Substitutions in an antibody Fv designed against a flavohemoprotein globin domain

The starting design is an antibody Fv that has no reliably predicted position on its target, the globin domain of Bacillus subtilis flavohemoprotein. All structures here are predicted, and all effects are computed from their interfaces rather than measured.

Target: MLDNKTIEIIKSTVPVLQQHGETITGRFYDRMFQDHPELLNIFNQTNQKKKTQRTALANAVIAAAANIDQLGNIIPVVKQIGHKHRSIGIKPEHYPIVGKYLLIAIKDVLGDAATPDIMQAWEKAYGVIADAFIGIEK

Starting design: VH: QVQLVQSGAEVKKPGASVKVSCKAFGYTFTGHQMHWVRQAPGQGLEWVGWIVPNNGVARYAQKFQGRVTMTRDTSISTAYMELSRLRSDDTAVYYCARPNLRRGSLYLDYWGQGTMVTVSS VL: DIQMTQSPSSVSASVGDRVTIACQASQSIDSSLNWYQQRPGKAPQLLIYKASNLASGVPSRFSGSGSGTDFTLTINSLQPEDFATYYCQQLDFLTSTFGGGTKLEIK

Here is the predicted structure of the unmutated complex.
């Protein structure tokens, strides 16, 4: 459960992150696959639509964050995402890795405007979102 | 192409409220915060707060907390700032301004023309 | 909250002079410091962002420097259009604070 200050911070940054979704996705995947090439088989098994799949994942996490105080309103979407992740082999231990590189990409995009409070809020929000995906998969 | 157009000058009595509007043109209104900055005659710039038009979340400078309310109407791309319990020292030009994020840098790149609010008996 | 102290409050100078304006933050803001120029009766205009980057169309006689808490704006070889008021600003996604301003007057 997130406090109101954290929810406010997340909601204040979501629109700008949505505008930069392709940049976030590109930096996220480039760095993650450089350090964790074993994840290529799980996350990069798309055909000619690789870029579309990458953008869709980042957008899905940011969309979940936009509704972080009301995750129940997007239960069908959260279930669909969780099922898709499990069907391609994503395990609970992968979500901390995904979180690390997603937060780095968010920080890259926000630059100096990403205060420690903002990054802490996103770390907490990612934890809640990831727990929701893991819980649905079980 | 980006333009911010504000409502006209207002004259108010102490204790009243004023609501200033800022209509946005030439960009996706819901993709940027909207800031409000005021300037009393002969004085410096003073940040009042911001609103996120997408979801209505707002944050105010401590000086204005409890007297200012920022709202928006996304159907007409317009932001509003309402200041209540007006005092003579609220006499100022009130600006709206749009932040831009580019290469990790945040700055106010477009400003409205300003709205003069005069508070007098 | 962050306080921005700007000095001097006013400067008298002649065309062709070099002027330096200082801005100090009460705590580190890294490079999240902008400078604005305001001519009388007009809205402020962005001059410099992220401490040292010139905004589009700003002449090269303007420069900014600094990081952390101490920042400067330098105007080399003043022109008649440079006589205005200058403001520094701390800005992030949560809050903003302006300096008190520096009025640059013709001598």
């Amino acid at each position: 459960m997130l406090d109101n200050k954290t929810i406010e911070i997340i909601k204040s940054t979501v629109p700008v992150l949505q505008q930069h979704g392709e940049t976030i996705t590109g930096r996220f995947y480039d760095r993650m696959f450089q350090d964790h090439p074993e994840l290529l088989n799980i996350f990069n098994q798309t055909n000619q639509k690789k870029k579309t799949q990458r953008t869709a994942l980042a957008n899905a996490v940011i969309a979940a964050a936009a509704n972080i105080d009301q995750l129940g309103n997007i239960i069908p979407v959260v279930k669909q995402i969780g099922h898709k992740h499990r069907s391609i082999g994503i395990k609970p231990e992968h979500y901390p890795i995904v979180g690390k590189y997603l937060l780095i990409a968010i920080k890259d995009v926000l630059g100096d405007a990403a205060t420690p409070d903002i990054m802490q809020a996103w770390e907490k929000a990612y934890g809640v979102i990831a727990d929701a995906f893991i819980g649905i998969e079980k | 192409q980006v333009q911010l157009v504000q409502s006209g000058a207002e004259v108010k009595k102490p204790g009243a409220s004023v609501k200033v509007s800022c209509k946005a043109f030439g960009y996706t209104f819901t993709g940027h915060q909207m800031h409000w900055v005021r300037q009393a005659p002969g004085q410096g710039l003073e940040w009042v707060g911001w609103i996120v038009p997408n979801n209505g979340v707002a944050r105010y400078a401590q000086k204005f907390q409890g007297r200012v309310t920022m709202t928006r109407d996304t159907s007409i791309s317009t932001a509003y700032m309402e200041l209540s319990r007006l005092r003579s020292d609220d006499t100022a030009v009130y600006y709206c301004a749009r932040p831009n994020l580019r290469r990790g840098s945040l700055y106010l790149d477009y400003w409205g023309q300003g709205t003069m609010v005069t508070v007098s008996s | 909250d962050i306080q921005m102290t700007q000095s001097p409050s006013s400067v008298s100078a002649s065309v062709g002079d070099r002027v330096t304006i200082a801005c100090q933050a009460s705590q580190s803001i890294d490079s999240s410091l902008n400078w604005y120029q305001q001519r009388p009766g007009k809205a402020p205009q962005l001059l410099i962002y992220k401490a040292s980057n010139l905004a589009s169309g700003v002449p090269s006689r303007f420069s900014g420097s600094g990081s952390g808490t101490d920042f400067t704006l330098t105007i080399n070889s003043l022109q008649p259009e440079d006589f205005a008021t200058y403001y520094c600003q701390q800005l992030d996604f949560l809050t903003s604070t302006f300096g008190g301003g520096t009025k640059l007057e013709i001598k």

HC and LC denote the binder's heavy and light chains, each numbered sequentially rather than by an antibody convention. Every mutant is made from, and compared with, the best design so far.

The first mutant is LC K50R, in CDR-L2, where the lysine has no assignable partner. Predicted affinity remains just as poor. Exchanging one positive side chain for another leaves the Fv unplaced, and the lysine stays.

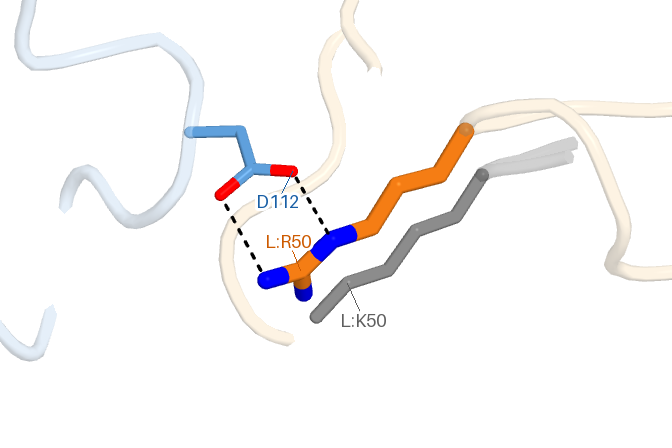
LC K50R is shown with target D112, with the old side chain in gray, the new in orange and the target residue in blue. Dashes in these pictures mark polar contacts in a single prediction; a bond that most other predictions lack is treated as absent in the text.

HC G31D replaces a CDR-H1 glycine whose contacts are likewise undefined. It is expected neither to help nor to hurt. The added negative charge brings no settled binding mode and is dropped.

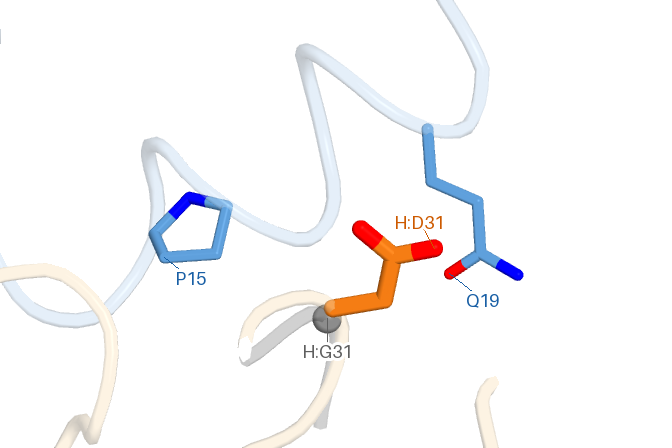
HC G31D is shown with target P15 and Q19.

In CDR-H2, HC N54K changes another residue without known partners. The mutant is expected to be an equally poor binder. A positive charge here also leaves the placement uncertain, so the starting design stands.

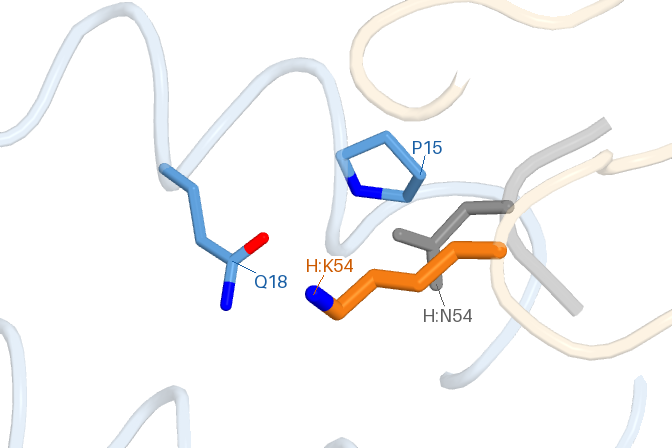
HC N54K is shown with target P15 and Q18.

LC D92N replaces a CDR-L3 aspartate, also without defined contacts, with its neutral amide. Predicted affinity increases, and the substitution is kept. The Fv now takes a definite position, with LC N92 against target loop residues A113 and T115. Because the side chains are similar in size, the likely benefit is removing a charge that is costly to bury near a loop carrying target D112.

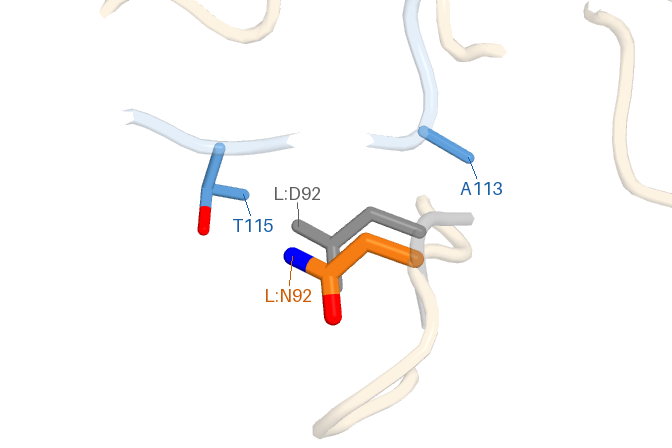
LC D92N is shown with target A113 and T115.

HC V57Y enlarges a CDR-H2 valine that rests against the helical target residues E8 and K11. This mutant is expected to be a much weaker binder and is discarded. The complex can no longer be modelled with confidence, perhaps because the ring does not fit so close to the helix.

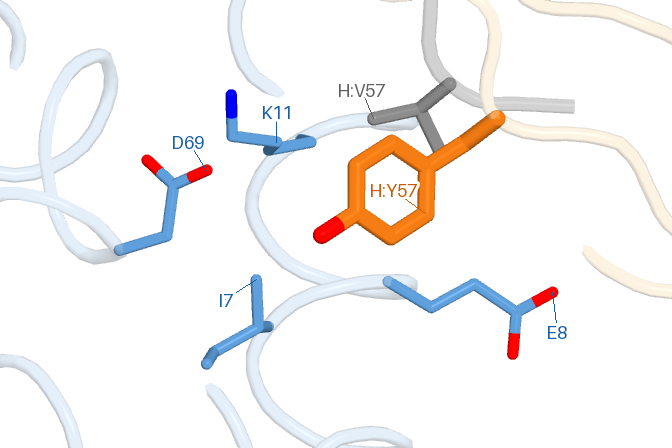
HC V57Y is shown with target I7, E8, K11 and D69.

LC S31A removes the hydroxyl from a CDR-L1 serine that only grazes target D112. Predicted affinity decreases, so the serine stays. Alanine makes the same marginal contact, while HC V57 loses target E8 and LC L94 loses target I9. The Fv may shift slightly, but the local contacts do not explain the result.

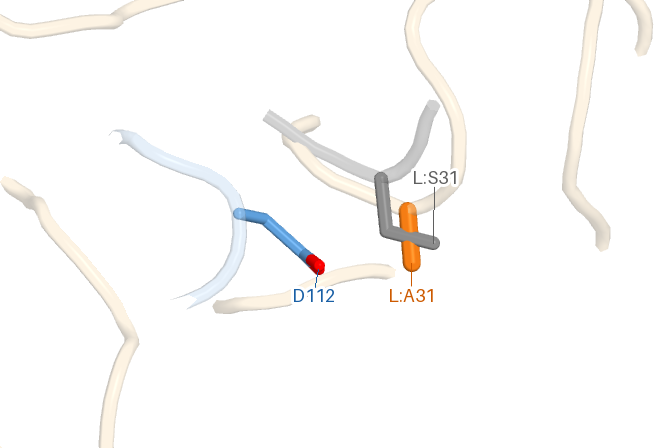
LC S31A is shown with target D112.

HC L106F + LC D30G changes a CDR-H3 leucine lying against target A113 and a CDR-L1 aspartate with no consistent partner. Predicted affinity increases greatly, and both substitutions are carried forward. HC F106 still meets target A113, and LC G30 has no lasting contact. LC S32 and K50 now press against target D112, while contacts lapse between HC V57 and target K11, LC F93 and target L110, and LC L94 and target I9. The ring may fit the loop better, or losing a carboxylate may ease the approach to target D112; the two contributions cannot be separated.

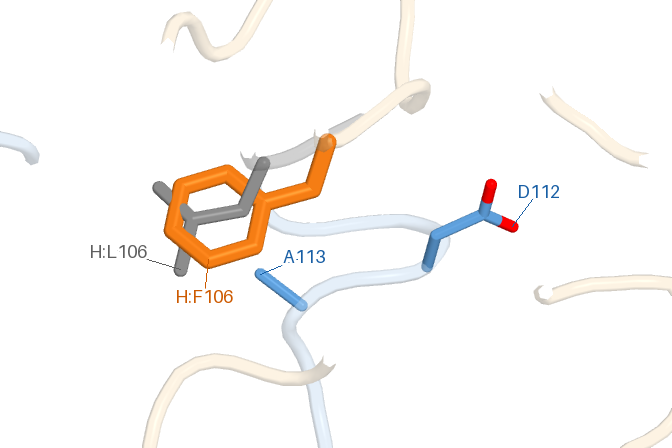
HC L106F is shown with target D112 and A113.

HC V52N puts an amide in place of a CDR-H2 valine that contacts target S12 and P15. It is expected to hurt badly and is not kept. No dependable placement remains, suggesting that this patch of helix prefers a compact nonpolar partner to one that needs hydrogen bonds.

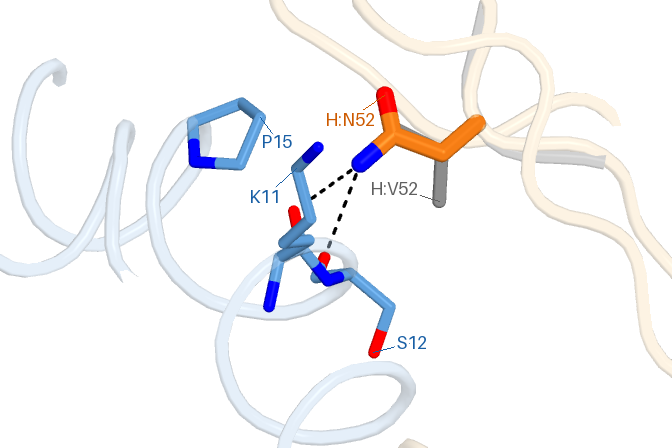
HC V52N is shown with target K11, S12 and P15.

Nearby, HC N55D alters an asparagine that hydrogen-bonds to the backbone of target K11. The mutant is expected to be a stronger binder and becomes the best design so far. The aspartate lies against target K11 without that bond. The HC G31 backbone gains a hydrogen bond to target Q19, HC V57 reaches target S12 and HC F106 reaches target D112, although HC V52 leaves target P15. Attraction to the lysine may contribute, but no salt bridge is modelled there.

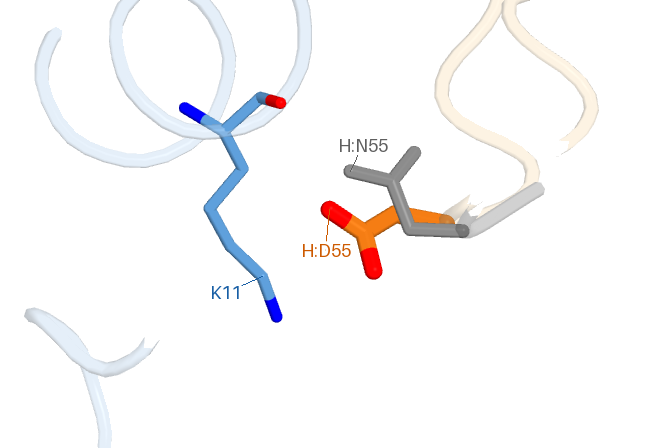
HC N55D is shown with target K11.

HC H32Q replaces a CDR-H1 histidine in glancing contact with target Q19. Predicted affinity decreases sharply, and the histidine is retained. The Fv loses its defined position, which so slight a contact does not explain; the ring may instead support the binder's own loops.

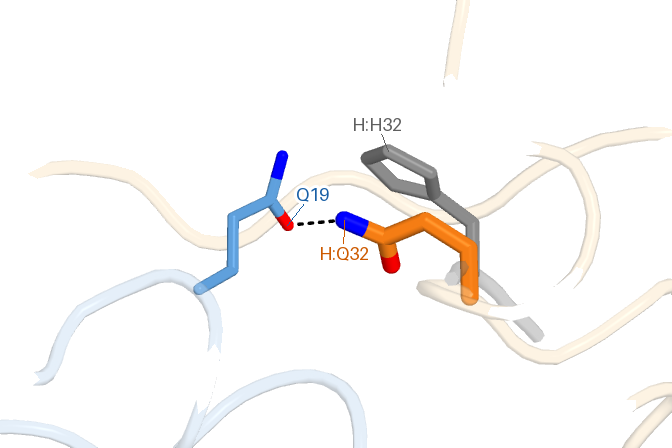
HC H32Q is shown with target Q19.

HC D55F + HC L101Y introduces two aromatic rings. The aspartate contacts target K11, while the CDR-H3 leucine sits among target V16, H20 and L110, its backbone hydrogen-bonded to that histidine. The pair is expected to hurt greatly and is discarded. HC F55 touches target K11, V14 and A66. HC Y101 contacts target V16, V109 and L110 and hydrogen-bonds to the backbones of the latter two, but loses target H20. Despite further contacts by HC F106, LC S32 and LC F93, HC V52 and V57 release target S12, and HC N54 releases target P15. The combined bulk may unseat CDR-H2, though neither substitution can be blamed alone.

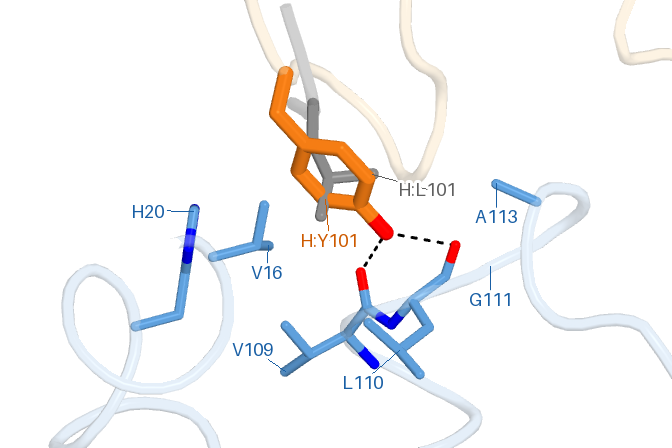
HC L101Y is shown with target residues including V16, H20, V109 and L110.

HC D55F + HC F106Y replaces the aspartate beside target K11 and adds a hydroxyl to the ring touching target D112 and A113. A weaker binder is expected, and neither change is kept. HC F55 spreads over target K11, V14, P15 and A66, while HC Y106 retains only target A113. Some contacts form elsewhere, but the hydrogen bond to target Q19 disappears, and HC N54 and V57 again leave target P15 and S12, respectively. Those recurring losses suggest that HC F55 shifts CDR-H2, although it is not tested alone.

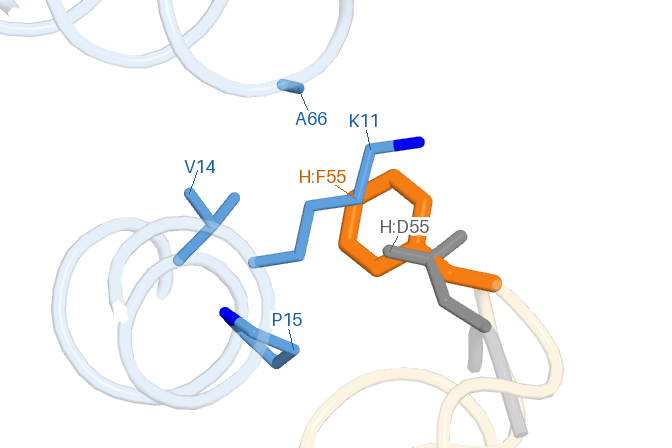
HC D55F is shown with target K11, V14, P15 and A66.

HC V52N + HC F106Y alters the valine against target S12 and the phenylalanine against target D112 and A113. Predicted affinity decreases steeply, and the pair is dropped. The binding mode becomes uncertain, as with HC V52N alone, so that substitution is probably sufficient to explain the loss.

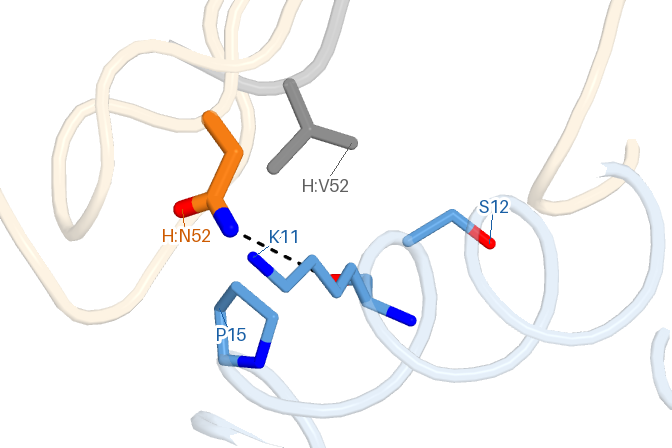
HC V52N is drawn alongside target K11, S12 and P15.

HC Q33R changes a CDR-H1 glutamine that has no persistent target contact. The mutant is expected to be a far weaker binder, and the glutamine stays. The Fv cannot be placed reliably. Contacts offer no explanation, though a long, charged side chain might crowd the interface.

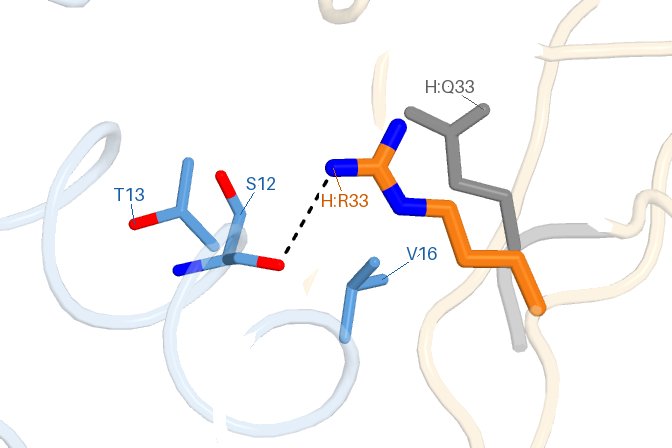
HC Q33R is shown with target S12, T13 and V16.

The best design overall is HC N55D + HC L106F + LC D30G + LC D92N. It has a confidently predicted interface and is expected to be a much stronger binder than the starting design.

Final design: VH: QVQLVQSGAEVKKPGASVKVSCKAFGYTFTGHQMHWVRQAPGQGLEWVGWIVPNDGVARYAQKFQGRVTMTRDTSISTAYMELSRLRSDDTAVYYCARPNLRRGSFYLDYWGQGTMVTVSS VL: DIQMTQSPSSVSASVGDRVTIACQASQSIGSSLNWYQQRPGKAPQLLIYKASNLASGVPSRFSGSGSGTDFTLTINSLQPEDFATYYCQQLNFLTSTFGGGTKLEIK

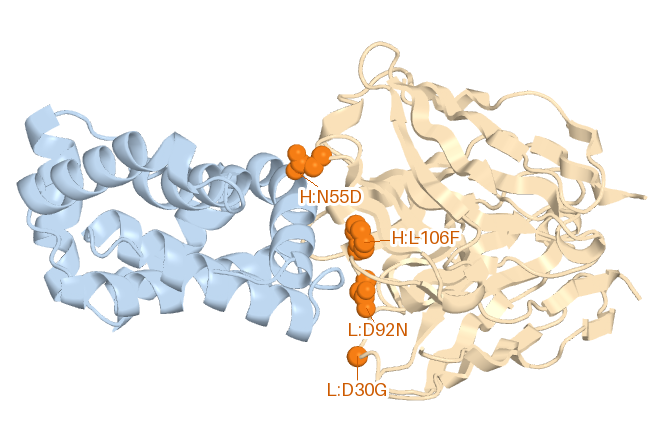
The final complex is shown with the target in pale blue, the binder in pale orange and side chains differing from the start as orange spheres.

The predictions favor a binder that holds both the target's helical surface from E8 to H20 and its loop from D112 to T115. On the helical side, HC W50, V52 and V57 gather around target S12, HC N54 meets target P15, and the HC G31 backbone bonds to target Q19. Compact nonpolar side chains are favored at HC 52 and 57, as is aspartate at HC 55 beside target K11, while leucine at HC 101 covers target V16, H20 and L110.

On the loop, target D112 receives a salt bridge from LC K50 and hydrogen bonds from LC S32 and the HC G104 backbone. Aromatic LC F93 spans helix and loop, and nonpolar LC L94 covers target T115 and I118. The predictions favor a neutral amide at LC 92, and phenylalanine at HC 106 together with glycine at LC 30. They disfavor a polar amide at HC 52, a bulky ring at HC 57, the paired aromatic substitutions involving HC 55, and the tested replacements of HC H32, HC Q33 and LC S31, even though these three residues make little contact with the target.